Student: Which surface of this PilZ domain-containing protein does the minibinder cover?

The target is: MGSALDPFPSTLGGLKTMGGKPNLRQQQRISTRLSVTVTNEEGNSLTCQTANLSRAGMMVECESDRIDALISDHRTIAPKDPVALDVHFSVPVVTVQSVNVAARCHVVHLRRISRKLFHLGLQFSHFEGNGHDYVDQFVSRKLADD

The starting binder is: SIFDRPVNYNVDEIEELVNLLFRIIDALQADPGAFPDKEVEKIFDFALRLNAHTFELLKKDPGNKKLIEFEDELEDIRDALFGHLQQ

Modelled complex:
């Protein structure tokens, strides 16, 4: 009847959240298409487009026939020993100005979405310079415009 | 454990599971030791599978606003669980 549906009753049954869903604002995503260059530790690079961006990471659309050069064996996602990739992308600051952001990322997710495309989920682990501030400002502006 | 089962849920069941996953994240934010890391790993793997399943349903019904919202929320859940496990 439902006995097998809830292996957590003793742990979660007494927990309540105030006001419903948690506030994940720092992880709120914008839909945006930025050109991003993704580089592995061997120096292989691939230029892709973002599908979304947040303060904490991005989803990148990559061509299926090029993803193997970047991630050679499609490793199982392992948060304690993740695959690392470097990203470089330009973030708009004002109407005609952009700044380059460089960051190291961990691969969170890799999934084929069509014959031609993969989604590559990346979580930022380290920004060079002020890159985090520029990404935060860009995402904040886009969320405020909605 | 529901987190060990194959994922073949309908939209209403996905909603319930997404709400459960948010409750888990709230519990972990309040108490990072609320679950052993091995349990959080299982929940993370489940969230990945549920996200993939939700995306497949969305491909078949691309205008479904609930599925669009769930797909986005599952990305947030995935990222929160990944970040917790990296600690």
């Amino acid at each position: 009847m439902g006995s097998a549906l809830d292996p957590f009753p003793s742990t979660l049954g007494g927990l309540k959240t105030m006001g419903g869903k948690p506030n994940l604002r720092q992880q709120q995503r914008i839909s945006t298409r930025l050109s991003v260059t993704v580089t592995n530790e061997e120096g292989n690079s691939l230029t892709c487009q973002t599908a979304n961006l947040s303060r904490a990471g991005m989803m990148v659309e990559c061509e299926s026939d090029r993803i193997d050069a970047l991630i050679s064996d499609h490793r199982t996602i392992a948060p304690k020993d993740p695959v690392a990739l470097d990203v470089h992308f330009s973030v708009p600051v004002v109407t005609v100005q952009s700044v380059n952001v460089a960051a190291r990322c961990h691969v969170v997710h890799l999934r084929r979405i069509s014959r031609k495309l993969f989604h590559l989920g990346l979580q930022f682990s380290h920004f060079e310079g002020n890159g985090h501030d520029y990404v935060d400002q860009f995402v904040s502006r886009k969320l405020a415009d909605d | 454990s529901i987190f060990d089962r194959p994922v073949n849920y309908n939209v209403d069941e996905i909603e319930e599971l997404v709400n459960l996953l948010f409750r888990i994240i709230d519990a972990l934010q309040a108490d990072p030791g609320a679950f052993p890391d091995k349990e959080v790993e299982k929940i993370f793997d489940f969230a990945l599978r549920l996200n993939a399943h939700t995306f497949e349903l969305l491909k078949k019904d691309p205008g479904n606003k609930k599925l669009i919202e769930f797909e986005d929320e599952l990305e947030d859940i995935r990222d929160a669980l990944f970040g917790h496990l990296q600690q």

Tutor: Its three helices cover a set of strands, the neighboring loops and a long loop near the target's N-terminus. All structures and outcomes here are predictions, with no binding measurements behind them.

Student: What does F55L/F82S do, in binder helices 2 and 3?

Tutor: It ranks far below the start, with no reliable pose. Binder F55 originally rests against target R111 and I113, while F82 nestles among target I77, P79, H106, V108 and Q123. Small, polar serine probably cannot fill that largely nonpolar patch, though either swap could be responsible.

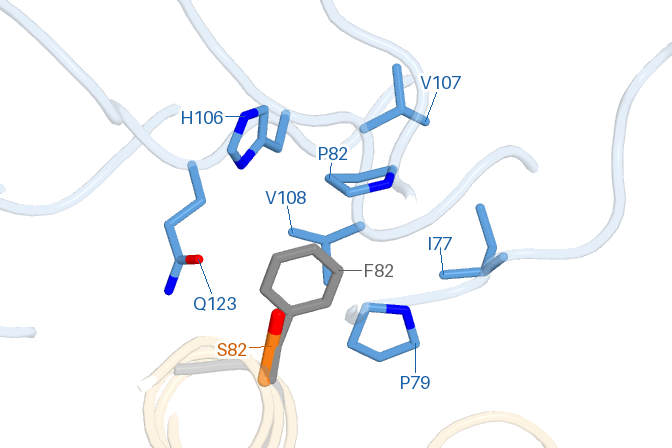
F82S near target P79, H106 and V108, with the variant laid onto the earlier pose, the old side chain gray, the new one orange and target residues blue. Each close-up shows one of several predicted models, with close polar atoms joined by dashes; the text counts only contacts that most of the models share.

Student: What about R5Q/D79K?

Tutor: This also ranks far worse than the start, and its placement is uncertain. Binder R5, in a loop, has no steady target contact, but D79 on helix 3 forms a salt bridge with target R29. Lysine would plausibly turn that attraction into repulsion.

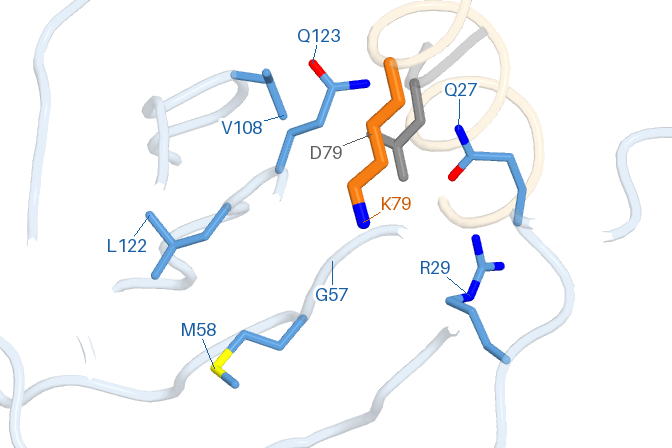
D79K near target Q27, R29 and V108.

Student: And A34R/F55W?

Tutor: The rank hardly moves, so neither swap is kept. Binder loop residue A34 only grazes target T11, whereas arginine hydrogen-bonds to the backbone of T11 and G13. The tryptophan lies against target H119 instead of R111 and I113. New contacts need not bring a net gain.

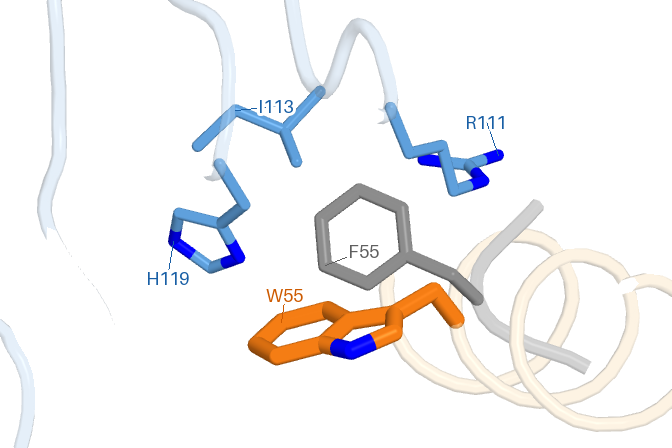
F55W among target R111, I113 and H119.

Student: How does D79E fare?

Tutor: It is expected to reduce affinity relative to the start. Glutamate keeps the charge that pairs with target R29, yet no dependable pose emerges. Charge alone seems insufficient, and the longer side chain may fit poorly.

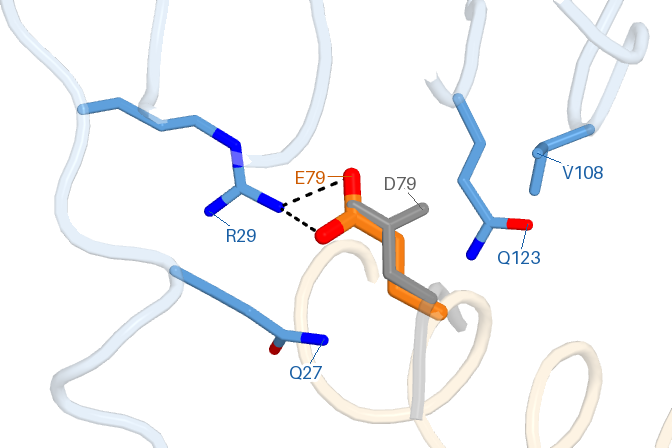
D79E beside target Q27, R29, V108 and Q123.

Student: And E71D, on helix 3?

Tutor: It ranks level with the start and is set aside. The shorter acid still forms the salt bridge with target R111, so either length appears acceptable. Elsewhere, binder L48 loses contact with target H109.

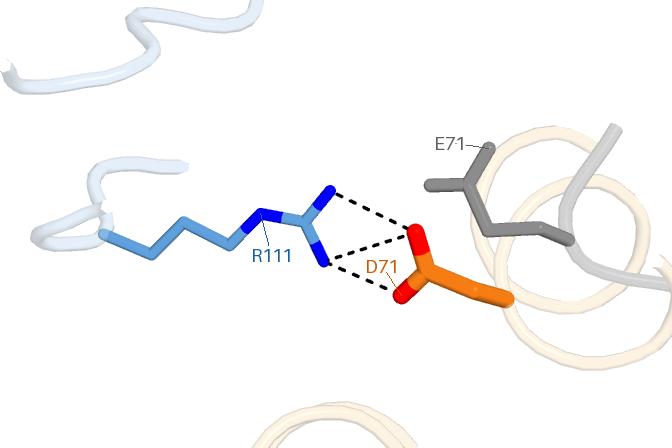
E71D beside target R111.

Student: What happens with F35A/E75Y?

Tutor: The design ranks far lower than the start and cannot be placed reliably. Binder loop residue F35 originally touches target L12, while E75 on helix 3 forms a salt bridge with target R29 and hydrogen-bonds to R29 and N52. Alanine offers less nonpolar surface and tyrosine replaces charge with bulk, so both may contribute.

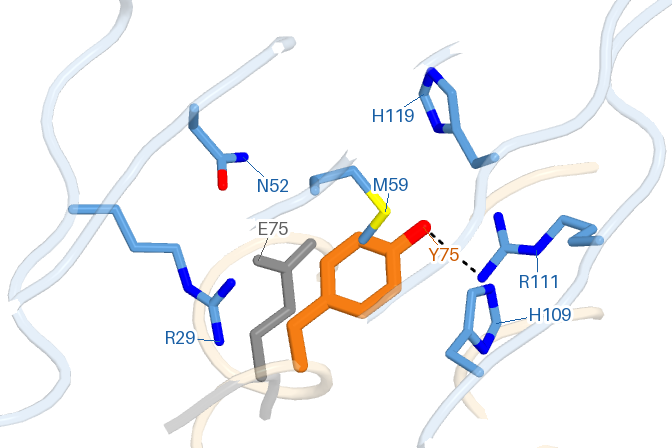
E75Y near target R29, N52 and R111.

Student: What does F55W do alone?

Tutor: Predicted affinity is essentially unchanged, and the start remains the best design so far. The ring again trades target R111 and I113 for H119, while binder E56 gains a salt bridge with target R111. These changes may offset each other.

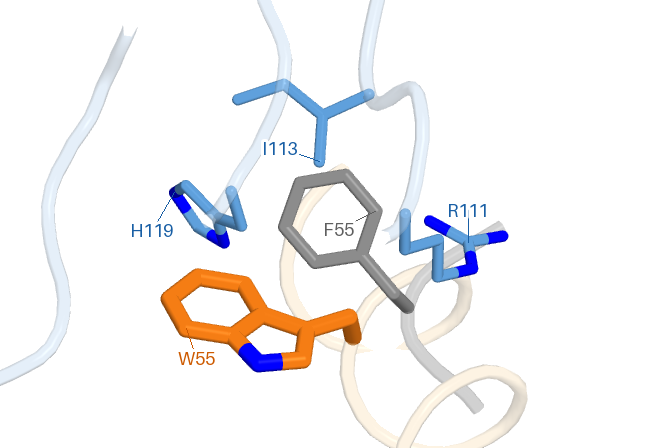
F55W with target R111, I113 and H119.

Student: How about Q86Y, at the end of helix 3?

Tutor: It ranks far worse than the start. The glutamine sits against target P79 and hydrogen-bonds to H106, whereas tyrosine yields no trustworthy pose. A rigid ring may be unable to copy the flexible amide's fit.

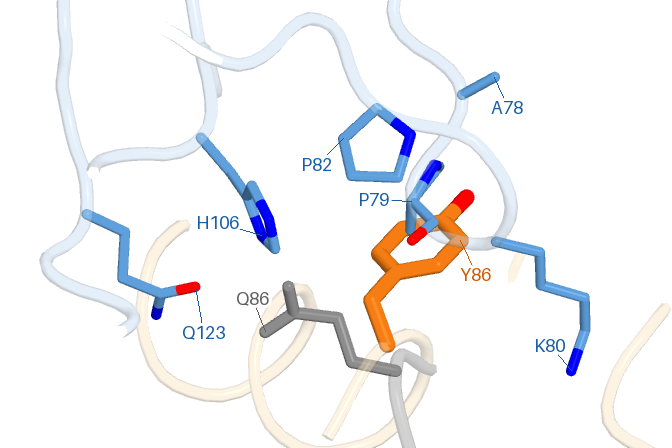
Q86Y near target P79, K80 and H106, with the variant laid onto the earlier pose.

Student: And F35L/D79F?

Tutor: This ranks higher and becomes the best design so far. Binder L35 keeps the contact with target L12. F79 gives up the salt bridge with target R29 to lie against V108, G121, L122 and Q123, with a backbone hydrogen bond to Q123. That strand surface plausibly suits an uncharged side chain, although neither swap is isolated. Binder I25 and Q29 also reach target P22, while binder E73 loses its salt bridge with target K21.

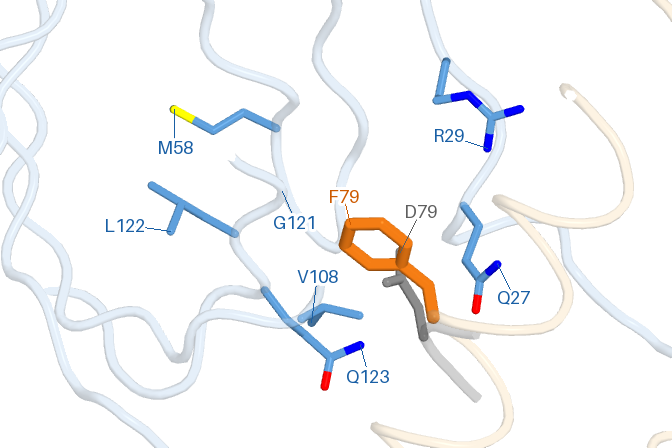
D79F among target R29, V108, G121, L122 and Q123.

Student: With those swaps carried forward, what does F22Y/F82I do?

Tutor: It ranks far below the best design so far, with no clear pose. Binder F22, on helix 1, had touched target P22 and L24, and F82 had covered target P79 and H106 through V108. Both designs that replace F82 fare badly, suggesting its broad ring matters, but each includes another swap.

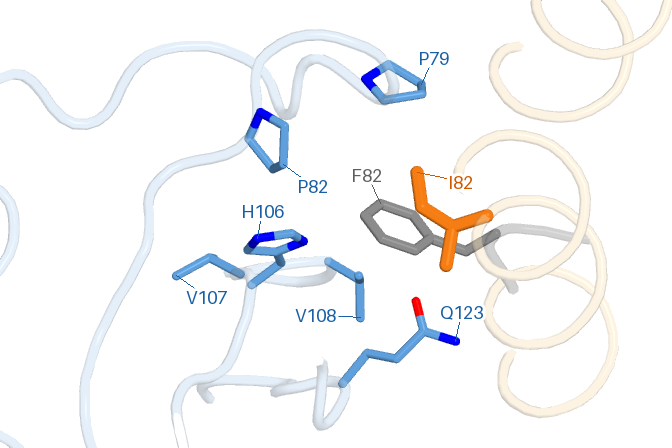
F82I near target P79, H106, V107 and V108.

Student: What about D76H/A80N, both on helix 3?

Tutor: The pair is expected to reduce affinity greatly, and the binding mode becomes uncertain. Binder D76 had touched target L24 and formed a salt bridge with R29, and both D76 and A80 had backbone hydrogen bonds with target Q27. Losing the acid or crowding this close approach could explain the drop.

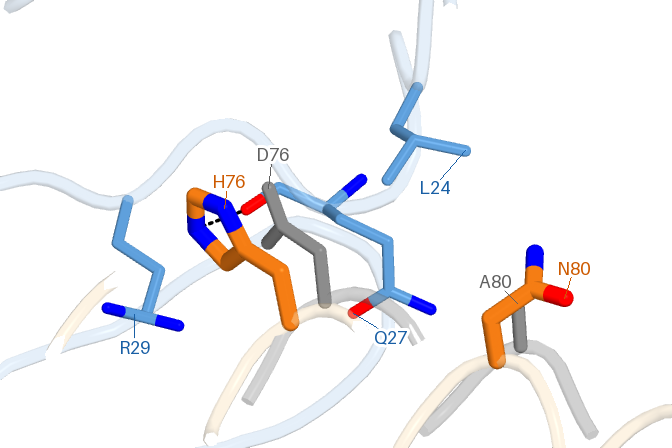
D76H/A80N beside target L24, Q27 and R29.

Student: And F55A?

Tutor: That ranks lower. Phenylalanine lies against target R111 and I113, but alanine scarcely reaches R111, and binder N51 loses its hydrogen bond to that arginine. Since tryptophan is tolerated, this position seems to need a large side chain.

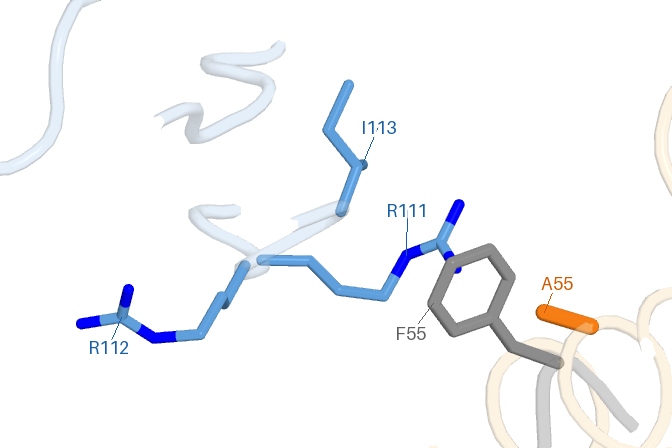
F55A near target R111, R112 and I113.

Student: How does D26S/E71D compare?

Tutor: It ranks far higher and is now the best design so far. On helix 1, S26 still touches target P22 but lacks the aspartate's hydrogen bond to the backbone of target M18. D71 keeps the salt bridge with target R111, and binder R78 gains a hydrogen bond to the backbone of target V108. E71D made little difference earlier, which points toward D26S, but the background has changed and the contacts don't explain so large a gain.

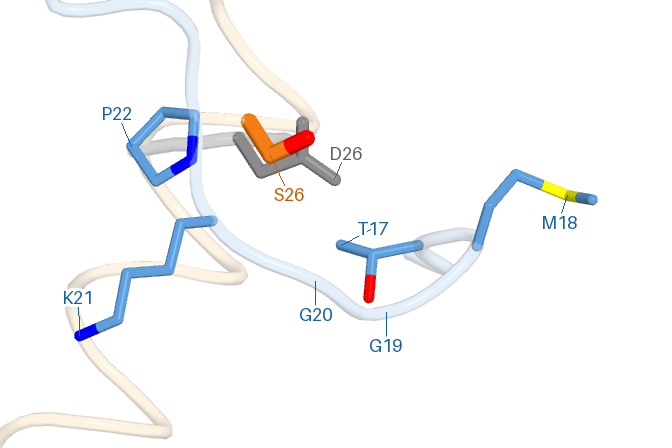
D26S beside target M18, G20, K21 and P22.

Student: Building on that, what does E13Q/F79N do?

Tutor: It ranks about the same and is not kept. On helix 1, Q13 settles against target L5, which glutamate only brushed. N79 just skims target Q27, V108 and Q123, losing the ring's packing, while binder E75 gains contacts with target R29 and N52. A ring at binder position 79 therefore appears dispensable, though the other changes may compensate.

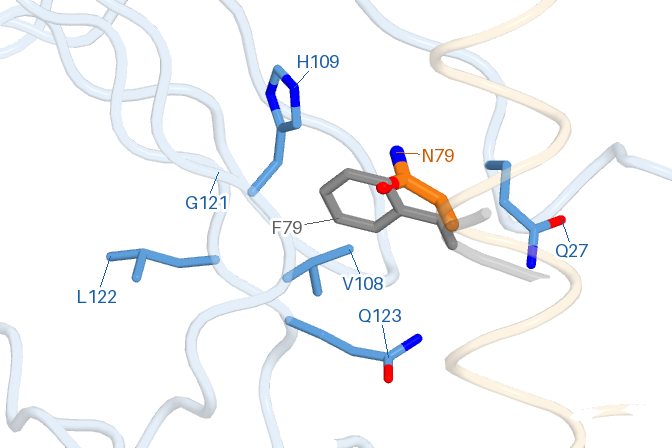
F79N near target Q27, V108 and Q123.

Student: And F22Y/F79D?

Tutor: This one ranks far worse. Y22 touches target K21 and P22 just as phenylalanine does, while D79 abandons the strands for the salt bridge with target R29. The added hydroxyl may matter, but the designs taken together suggest that charge at binder position 79 is unfavorable, perhaps because it is partly shielded from water.

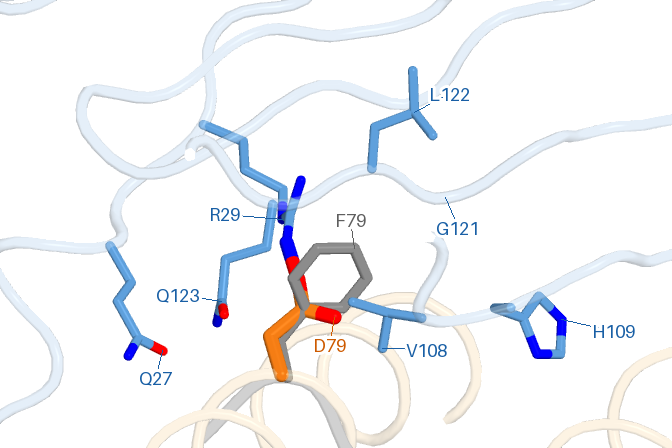
F79D among target R29, V108, L122 and Q123.

Student: What about F3Y/R5Q, in the binder's opening loop?

Tutor: There is no real change in rank, so both swaps are left behind. F3 contacts target L12, whereas Y3 only grazes target P7 and F8. Neither R5 nor Q5 holds a steady contact. Binder L17, L20 and I24 gain packing on the same target loop, perhaps making up the difference.

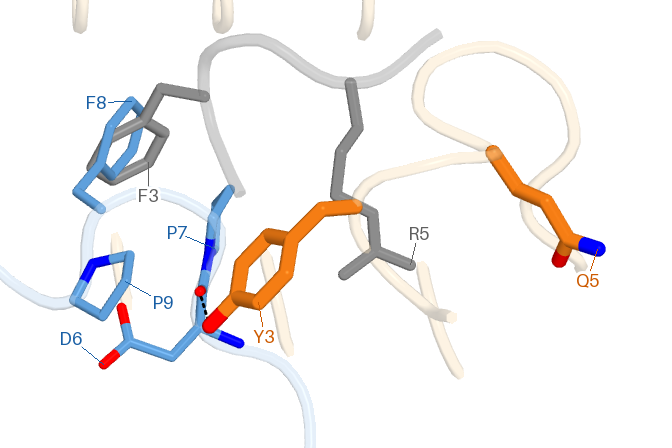
F3Y/R5Q near target P7, F8 and P9, with the old binder laid onto the new pose.

Student: And R78Q, on helix 3?

Tutor: It is expected to enhance affinity, and it is kept. Glutamine retains the hydrogen bond to target H109 but loses the one to the V108 backbone. Binder S26 gains a hydrogen bond to the backbone of target G20, and binder F55 and F82 add packing with target I113 and V107, respectively. In the starting design, binder R78 lies close to target R29, so removing its charge may ease repulsion.

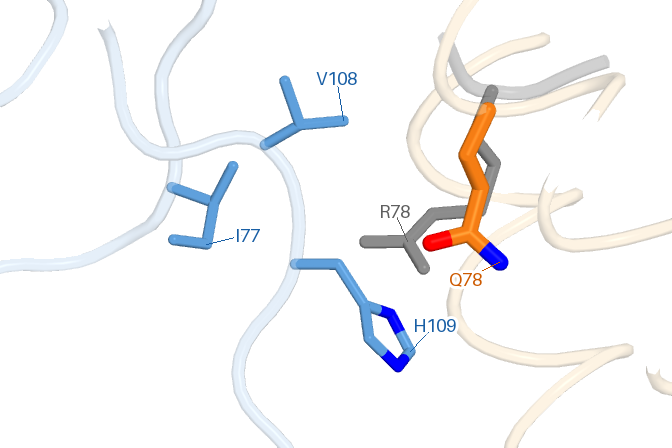
R78Q beside target I77, V108 and H109.

Student: Which design is best overall?

Tutor: The one carrying D26S/F35L/E71D/R78Q/D79F, which ranks far above the start and has a confidently predicted interface.

Its sequence is: SIFDRPVNYNVDEIEELVNLLFRIISALQADPGALPDKEVEKIFDFALRLNAHTFELLKKDPGNKKLIEFDDELEDIQFALFGHLQQ

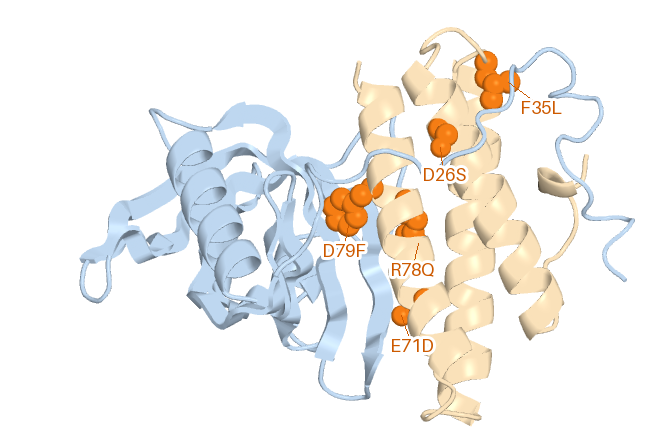
The whole final complex, with the target pale blue, the binder pale orange and side chains that differ from the start as orange spheres.

Student: So what does this target want from a binder?

Tutor: The predictions favor nonpolar packing on the strands and nearby loops, bordered by acids. On the binder, that means phenylalanine at 82, a large ring at 55 and an uncharged residue at 79, with D71, D72, E75 and D76 facing target R29 and R111. They also favor glutamines at binder positions 78 and 86 for hydrogen bonding and, less certainly, serine at 26 and a nonpolar side chain at 35 against the target's N-terminal loop.

They disfavor charge at binder position 79, arginine at 78, alanine at 55 and tyrosine at 86. Paired swaps also caution against replacing binder F82, E75 or D76, or putting tyrosine at 22. An acid can form a salt bridge with this target and still be a poorer choice than a neutral side chain.